A glutamate just past the end of a helix is the most distinctive feature of this site: it offers a negative charge on a surface that is otherwise largely nonpolar nearby, with a leucine before it and a serine and two prolines after it. The target is an acyl-[acyl-carrier-protein] thioesterase from Balneolaceae, an enzyme of the family that releases fatty acids from their carrier protein. The binder is a nanobody. Every structure and every ranking described here is computed, and no binding has been measured.

Target sequence: MNHSEHKNIYRVPFKVRSYEVDHQETSTLSSVCNYFQEAAGLHAHHLNFDIAQLRENGNTWVLYKMHIRLNTLPKRWQTIEVITWPSSGDGLRAFRDYELRDGENNLLGSGISQWMVLNVKTGRPVRMPKEIMEMGLESPPHVIEPDKSQIPGGNYGHREFITTVGVHDLDMNSHVNNVKYIEWITGYLPDEDISGRSCNEIEIQYAAEALKGDRIHMTYEKQADGETLKFRHSLFKNEEIKPIATAFTTWV

Starting nanobody sequence: QVKLQESGGGLVQPGESLTLSCAVSVRTFSTFAVGWYRQAPGKQREMVASILRSGITLYLDSVKGRFTVSRDNTKNTVKLQMNSLKPEDTAIYYCNARVLVGRKIKSYWGQGTQVTVSS

Structure prediction before any mutation:
């Protein structure tokens, strides 16, 4: 039996659309995250462990962390493929790995996401279903070593206003789509701070949901300046002191 | 305790072959996913070949067609046949075994064996 018939390895082709690239005609990191989330959702549905299935027992999936690392940014109209699988877990968190490949099967980049199951009524974590952990043993190993540590937030100076959440920022459950956080973090840095570079890596931790009408602010700090630039970020909603997301970004 | 012991490394010329072997000290070897990783100096460790409990094999793209992974569940061994070796295959090769214990996937590593492909 070859890997193309293995239920735990899921492949989804995409073609990079004109509205999925920036002015350099390469795919944005938020667009890549959209490809990863779509592939993960389709695969979870095929495995009967999607959000709808968990809701039958009063539970839901929550994305805790996402790490995307690109070696090469996809180009406008390029045919690409996401390969994804549930990879491991520790009883509280489940990991999912991603590869992004071109039409010649060359590796363009990798990703890893960390998920938790919460009880909808209490908002508290529940133990990961054993069946999901068992799938990880019949799956490829990690392409990115999991990092369970927290990404610290901070006050790096003035909070820059980013946007007020609109209807088009919401997902199917009326919360801000997790990919929008990446869009705000990477899309609202001043041009002089990034010097014409593109973001090729993000590690983001999600701390709280946002809703339509929330006012989004960011603080950020340059951590390294050279051939690559590195930043740390905190996102906030309204007048809240605690961040809704924290991240590291790398620009090339 | 789960112990993994690699053997078969060494110094070879380009184009030559080596067979790596890993003995896994467990009673229930068939419940493990097993495989080989490598780490070159200054590089991150990377998967070279894996064999799942189902028998499905996975390979790093740069070694497909040259390397073959196999397991013997009666002898508790996993082997890596490495043919047509290239200088870029030079690394420490590690045996890895993964198993589900309760609700956690535990991973075990050998000490590694050096493979050096000269100039």
């Amino acid at each position: 039996m070859n890997h193309s018939e293995h239920k735990n390895i899921y492949r989804v082709p995409f073609k990079v659309r004109s509205y999925e690239v920036d002015h350099q005609e390469t795919s944005t990191l938020s667009s890549v995250c959209n490809y990863f989330q779509e592939a993960a959702g389709l695969h979870a549905h095929h495995l009967n462990f999607d959000i709808a299935q968990l809701r039958e027992n009063g539970n839901t999936w929550v994305l805790y962390k996402m790490h995307i690392r690109l070696n090469t940014l996809p180009k406008r109209w390029q045919t690409i493929e996401v390969i994804t699988w549930p990879s491991s877990g520790d009883g509280l968190r489940a990991f999912r790995d991603y590869e992004l490949r071109d039409g010649e099967n060359n590796l363009l980049g990798s990703g890893i996401s960390q998920w938790m199951v919460l009880n909808v009524k209490t908002g508290r974590p529940v133990r990961m279903p054993k069946e999901i952990m068992e799938m990880g043993l019949e799956s490829p190993p990690h392409v990115i070593e999991p990092d369970k540590s927290q990404i610290p937030g901070g006050n790096y100076g003035h909070r820059e206003f980013i946007t007020t959440v609109g209807v088009h920022d919401l997902d199917m459950n009326s919360h801000v789509n997790n990919v929008k956080y990446i869009e705000w973090i990477t899309g609202y840095l001043p041009d002089e701070d990034i010097s014409g570079r593109s973001c090729n890596e993000i590690e983001i931790q999600y701390a709280a949901e946002a809703l339509k009408g929330d006012r989004i602010h960011m603080t950020y700090e340059k951590q390294a300046d050279g051939e690559t630039l590195k930043f740390r970020h905190s996102l906030f909603k309204n007048e809240e002191i605690k961040p809704i997301a924290t991240a590291f970004t790398t620009w090339v | 305790q789960v112990k993994l012991q690699e053997s078969g490394g060494g110094l070879v010329q380009p184009g030559e072959s080596l067979t790596l072997s890993c003995a896994v000290s467990v009673r229930t070897f068939s419940t493990f996913a097993v495989g080989w990783y490598r780490q070159a100096p200054g590089k991150q460790r990377e998967m070279v070949a894996s064999i799942l409990r189902s028998g499905i094999t996975l390979y790093l793209d740069s070694v497909k067609g040259r390397f073959t992974v196999s397991r013997d569940n009666t002898k508790n061994t996993v082997k890596l046949q490495m043919n047509s070796l290239k200088p870029e295959d030079t690394a420490i090769y590690y045996c890895n075994a993964r198993v589900l214990v309760g609700r956690k996937i535990k991973s075990y590593w050998g000490q590694g064996t050096q493979v050096t492909v000269s100039s």

Residues are numbered sequentially along each chain as shown, not by an antibody scheme. The glutamate is target E138. In the starting model, binder R53 in CDR2 forms a salt bridge with it and packs against target L137, while S54 beside it also hydrogen-bonds to E138. Binder L52, I56 and L58 cover the neighboring surface, including target H6 and P140. From CDR3, I105 packs against target S88, G136 and L137, and R103 lies along target G91, R127 and M128. This starting design is the first baseline.

**Mutant 1: A33Y**

The A33Y mutant ranks far lower than the baseline, which stays unchanged. A33 sits in CDR1, where its small side chain makes only marginal contact with target L137. With tyrosine there, the prediction no longer settles on a reliable complex, so there are no new contacts to compare. A likely reason is size: the large ring may not fit in the space that alanine leaves.

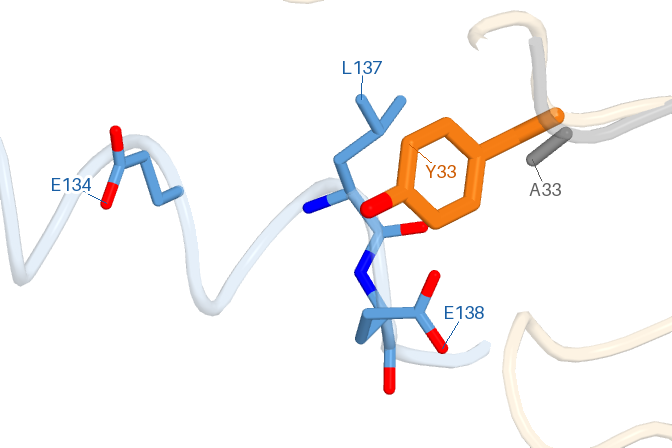
A33Y in close-up, laid onto the earlier design's pose, with the old side chain gray, the new one orange and target residues E134, L137 and E138 blue. The close-ups each come from a single predicted structure, whose polar contacts are dashed; the description keeps to bonds found in a majority of the models.

**Mutant 2: R53E**

The mutation R53E is predicted to be very harmful, and the baseline is kept. In the baseline, the R53 side chain in CDR2 packs on target L137 and forms a salt bridge with E138, while its backbone hydrogen-bonds to the same glutamate. The mutant gives no dependable placement on the target. The probable cause is charge: glutamate puts a negative group where the target already has one, turning attraction into repulsion.

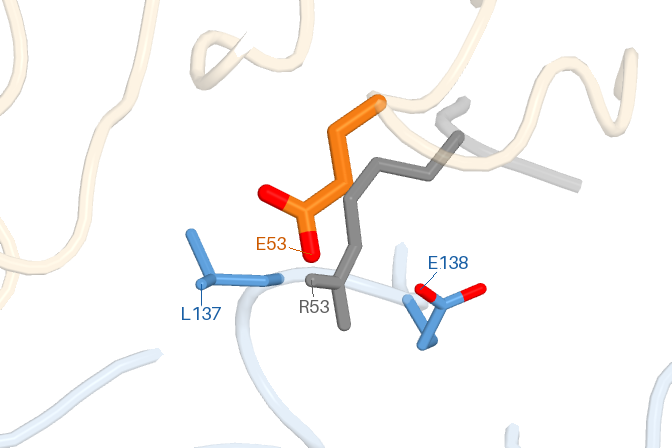
R53E in close-up, with target residues L137 and E138.

**Mutant 3: I56F**

I56F ranks higher than the baseline and becomes the new baseline. I56, in CDR2, packs on target H6. The phenylalanine keeps that contact and extends to target I9, and elsewhere binder R103 now also packs on K130. The gain plausibly comes from the larger, aromatic side chain covering more of the nonpolar surface around H6 and I9.

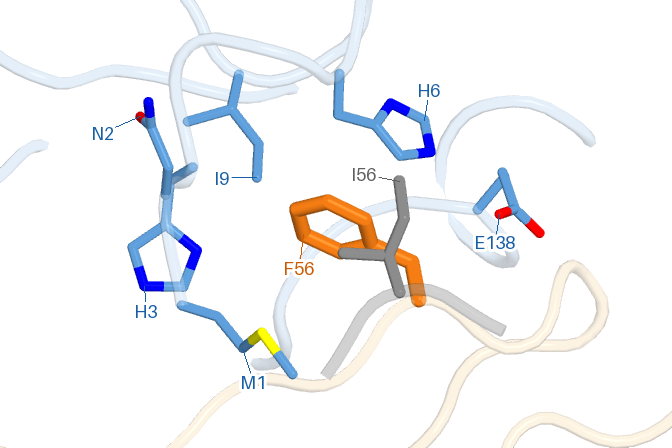
I56F in close-up, with target residues H6, I9 and E138 among those drawn.

**Mutant 4: F56L**

Replacing the new phenylalanine with leucine, F56L, is predicted to impair binding, so F56 stays in the baseline. The leucine still packs on target H6 but loses I9. This matches the previous comparison: isoleucine and leucine are both nonpolar, yet neither reaches I9 in these models, and both rank below phenylalanine. Greasiness alone therefore seems insufficient here, and the size of the ring appears to matter.

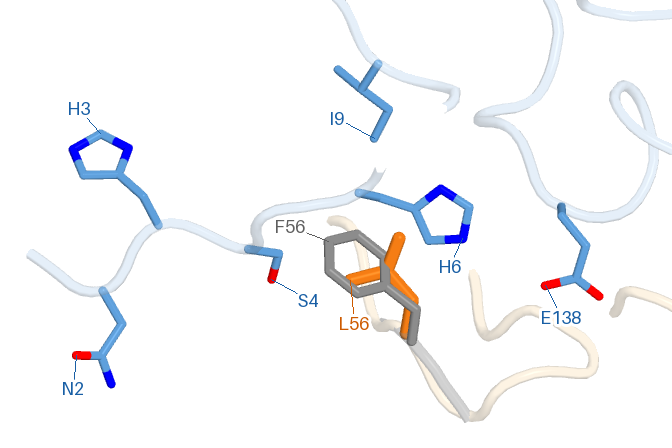
F56L in close-up, with target residues H6, I9 and E138 among those drawn.

**Mutant 5: S54K**

S54K is predicted to be roughly neutral; it ranks level with the baseline and is not carried forward. In the baseline, the S54 side chain in CDR2 hydrogen-bonds to target E138. The lysine gives up that bond and makes only slight contact with the glutamate, and binder Y37 stops packing on target P141. These losses would suggest a penalty, yet none appears. Lysine's positive charge near E138 may compensate, though the modelled contacts do not establish this.

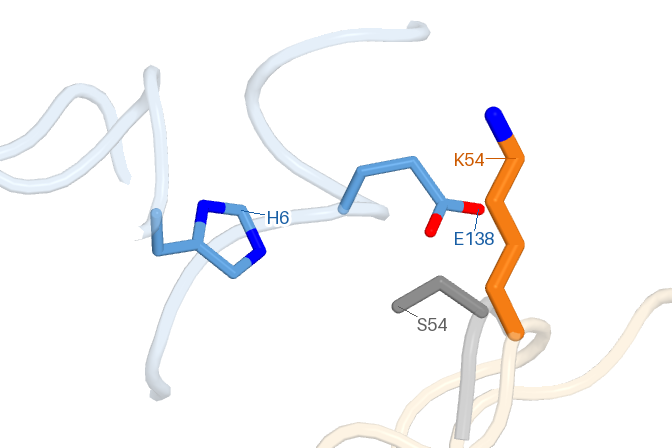
S54K in close-up, with target residues H6 and E138.

**Mutant 6: I105R**

With I105R, the mutant ranks far lower, and the baseline remains as it was. I105 is a CDR3 residue whose side chain packs on target S88, G136 and L137, while its backbone pairs with the backbone of G89. No trustworthy complex is predicted for the arginine version. The isoleucine rests against a mostly uncharged patch, so a long, charged side chain probably pays a cost there without finding a partner.

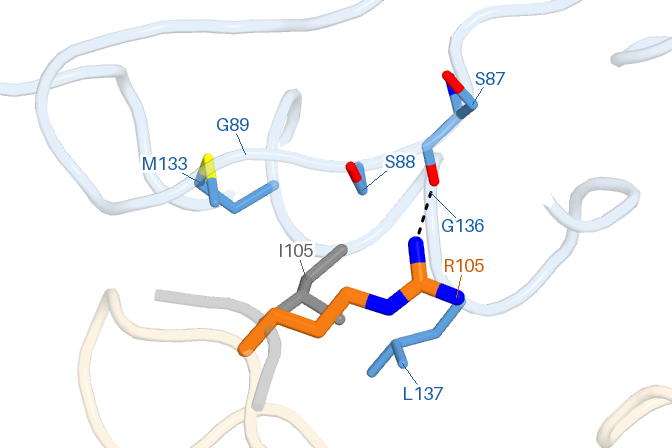
I105R in close-up, with target residues S88, G89, G136 and L137 among those drawn.

**Mutant 7: L58F**

L58F is expected to enhance affinity; the mutant ranks higher and is the new baseline, now carrying F56 and F58. In CDR2, L58 packs on target P140. The phenylalanine keeps P140 and adds H6 and I9. Elsewhere, binder R45 gains a salt bridge with target E145, while Y37 loses P141 and S54 loses its hydrogen bond to E138. The broader aromatic surface is a reasonable explanation for the gain, although the new salt bridge may contribute too.

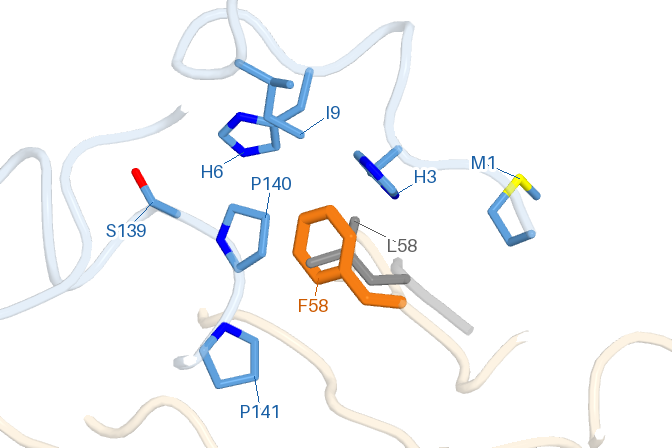
L58F in close-up, with target residues H6, I9, P140 and P141 among those drawn.

**Mutant 8: A33V**

The mutation A33V is predicted to be helpful and is carried forward, so the baseline now holds V33, F56 and F58. The alanine in CDR1 makes only marginal contact with target L137, whereas valine packs on it properly. Hydrogen bonds from R53 and S54 to target E138 also appear in the model. In exchange, the R45 salt bridge with E145 disappears, R53 no longer packs on E138, and F58 no longer packs on H6. Valine probably helps by filling a little more nonpolar space, a modest increase in size compared with the tyrosine tried earlier.

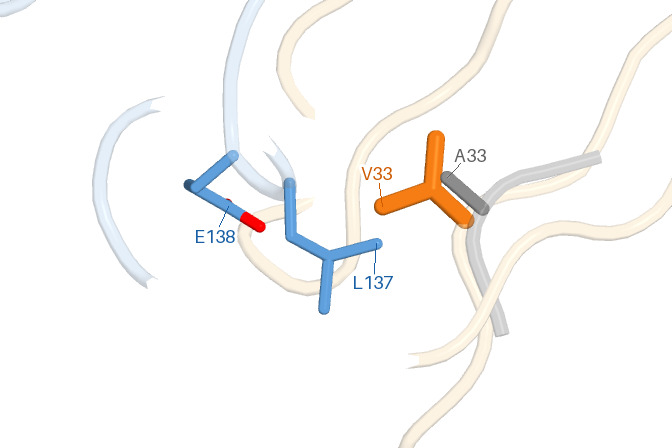
A33V in close-up, with target residues L137 and E138.

**Mutant 9: R103Y**

R103Y ranks lower than the baseline, which is retained. R103, in CDR3, packs on target R127 despite the like charge, its side chain hydrogen-bonds to the backbone of M128, and its own backbone pairs with that of G91. Tyrosine keeps the G91 pairing and the R127 packing, and adds K130. It loses the bond to M128, and R53 also loses its backbone bond to E138. Removing the like charge thus brings no predicted benefit, and the missing M128 bond is a plausible reason.

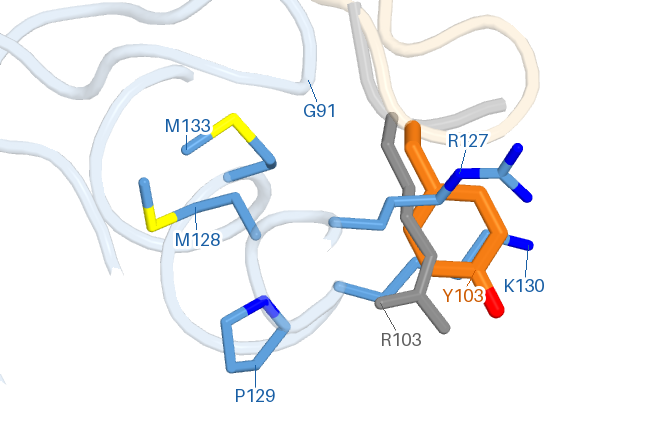
R103Y in close-up, with target residues G91, R127, M128 and K130 among those drawn.

**Mutant 10: R103F**

Phenylalanine at the same position, R103F, is also predicted to bind worse, and the baseline does not change. Its contacts mirror those of tyrosine: the backbone pairing with target G91 persists and the ring packs on R127 and K130, but the side-chain bond to the M128 backbone is gone. Here no other contact changes are noted, which makes the loss of that polar bond the likeliest explanation.

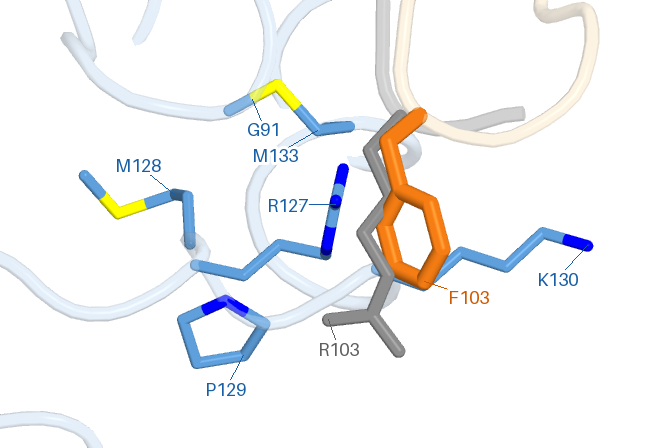
R103F in close-up, with target residues G91, R127, M128 and K130 among those drawn.

**Mutant 11: R53Y**

R53Y is predicted to bind far worse than the baseline, so R53 is kept. In the current baseline, this CDR2 arginine bridges to both target E134 and E138, packs on L137 and hydrogen-bonds to E138 through its backbone. Tyrosine still packs on L137 and E138, but both salt bridges and the backbone bond vanish. Elsewhere, R98 loses its bond to the S139 backbone and I105 loses G136. The missing positive charge is the likely main cause, since packing alone does not rescue the mutant.

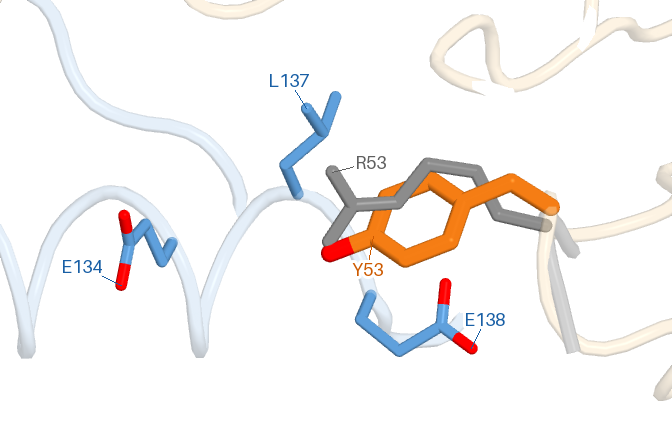
R53Y in close-up, with target residues E134, L137 and E138.

**Mutant 12: K104N**

K104N is predicted to be harmless, ranking about level with the baseline, and is not carried forward. K104, in CDR3, packs on target D90, and asparagine does the same. The only other change noted is that F56 loses contact with target E5. Because the charge can go without a visible penalty, lysine's attraction to D90 probably contributes little.

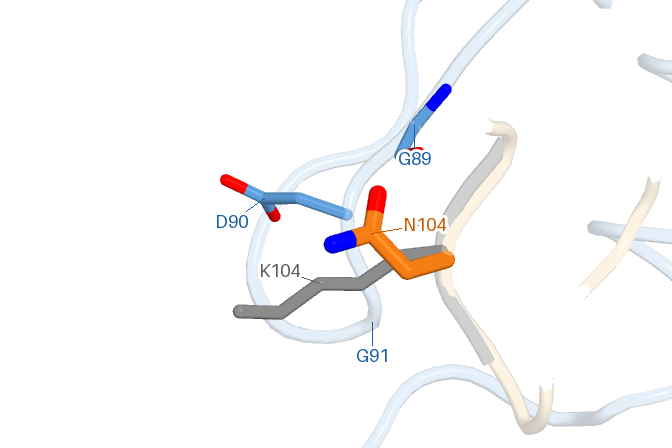
K104N in close-up, with target residues G89, D90 and G91.

**Mutant 13: R103M**

Methionine at position 103, R103M, ranks far lower, and the baseline again stands. Like the two aromatic replacements, it keeps the backbone pairing with target G91, packs on R127 and K130, and loses the bond to the M128 backbone. That shared loss may explain part of the drop. S54 also loses its hydrogen bonds to E138, and L52 its packing on S139, but the model cannot show how much each change adds.

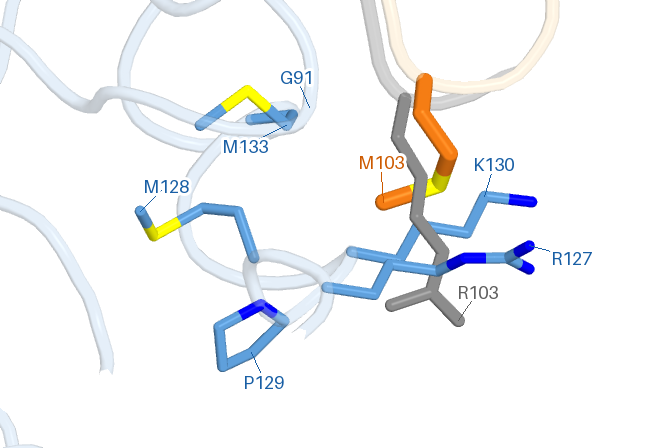
R103M in close-up, with target residues G91, R127, M128 and K130 among those drawn.

**Mutant 14: L52Y**

The L52Y mutant is predicted to bind far worse, leaving the baseline intact. L52, in CDR2, packs on target H6, E138 and S139. Tyrosine keeps the last two and even gains a side-chain hydrogen bond to the S139 backbone, but loses H6. Around it, R53 loses its L137 packing and its backbone bond to E138, and S50 loses P141. The bulkier ring probably disturbs its neighbors, at a cost the added bond does not cover.

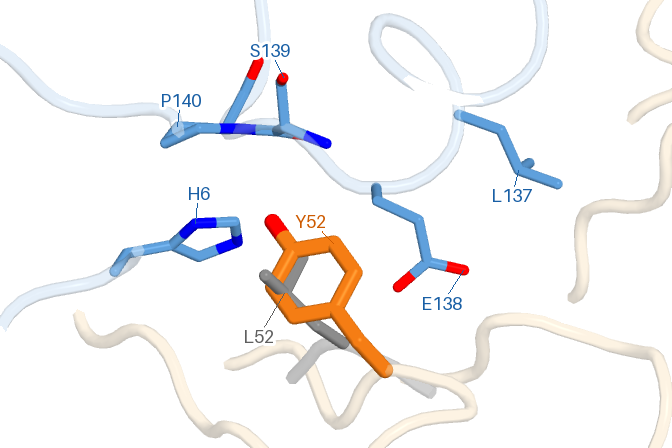
L52Y in close-up, with target residues H6, L137, E138 and S139 among those drawn.

**Mutant 15: V99L**

V99L is expected to reduce affinity, and V99 remains in the baseline. This CDR3 valine makes only slight contact with target L137, and leucine does no better. The one recorded difference is that neighboring R98 loses its side-chain bond to the S139 backbone. The extra bulk may shift R98, but the contacts give only a thin explanation.

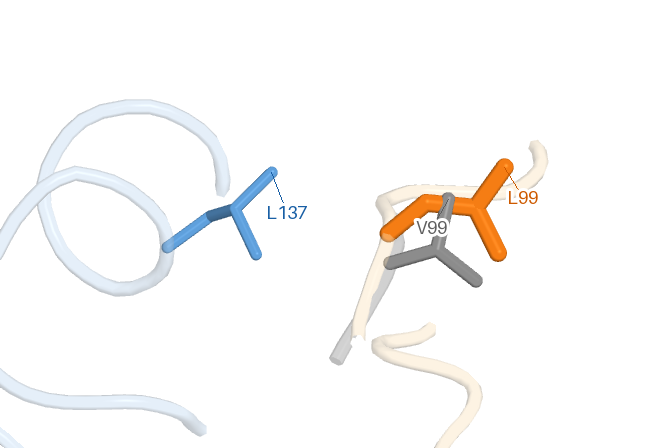
V99L in close-up, with target residue L137.

**The best design**

The best design is the baseline carrying A33V + I56F + L58F. It ranks far higher than the starting nanobody, and its interface is predicted with confidence.

Final nanobody sequence: QVKLQESGGGLVQPGESLTLSCAVSVRTFSTFVVGWYRQAPGKQREMVASILRSGFTFYLDSVKGRFTVSRDNTKNTVKLQMNSLKPEDTAIYYCNARVLVGRKIKSYWGQGTQVTVSS

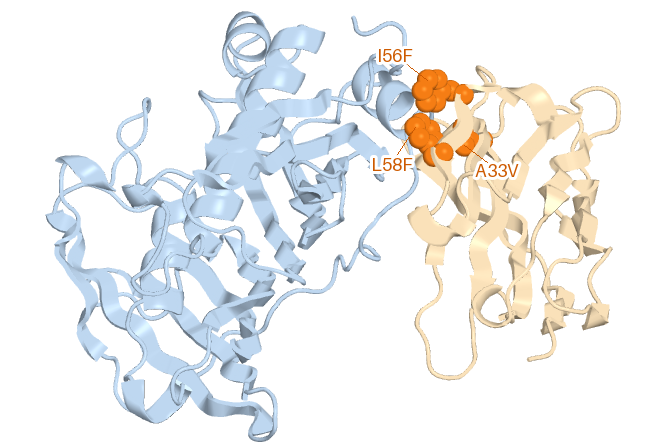
The whole final complex, with the target pale blue, the binder pale orange and the side chains changed from the start shown as orange spheres.

**What this target wants from a binder**

The predictions favor a positive charge facing E138 and E134. Arginine at binder position 53 supplies it, and both the acidic and the aromatic replacement rank far lower. Next to it, position 54 is more forgiving: serine and lysine rank about level, though they were compared before V33 and F58 were in place.

Around target H6, I9 and P140, the predictions favor phenylalanine at positions 56 and 58. At 56 it outranks both isoleucine and leucine; at 58 only leucine was compared. Aromatic bulk is not welcome everywhere, however. Position 52 favors leucine over tyrosine, and position 33, near L137, favors valine over alanine but does not appear to accept tyrosine.

In CDR3, position 105 calls for a nonpolar side chain against S88, G136 and L137, and arginine there is best avoided. Position 103 favors an arginine that can hydrogen-bond to the M128 backbone, even beside the like-charged R127: tyrosine, phenylalanine and methionine all lose that bond and rank lower. Position 99 favors valine over leucine, for reasons that remain unclear, while position 104 accepts lysine or asparagine against D90.

In short, the predictions favor keeping the arginines at 53 and 103, placing aromatic rings at 56 and 58, and avoiding acidic groups opposite E138, charge at 105 and oversized side chains at 33 and 52.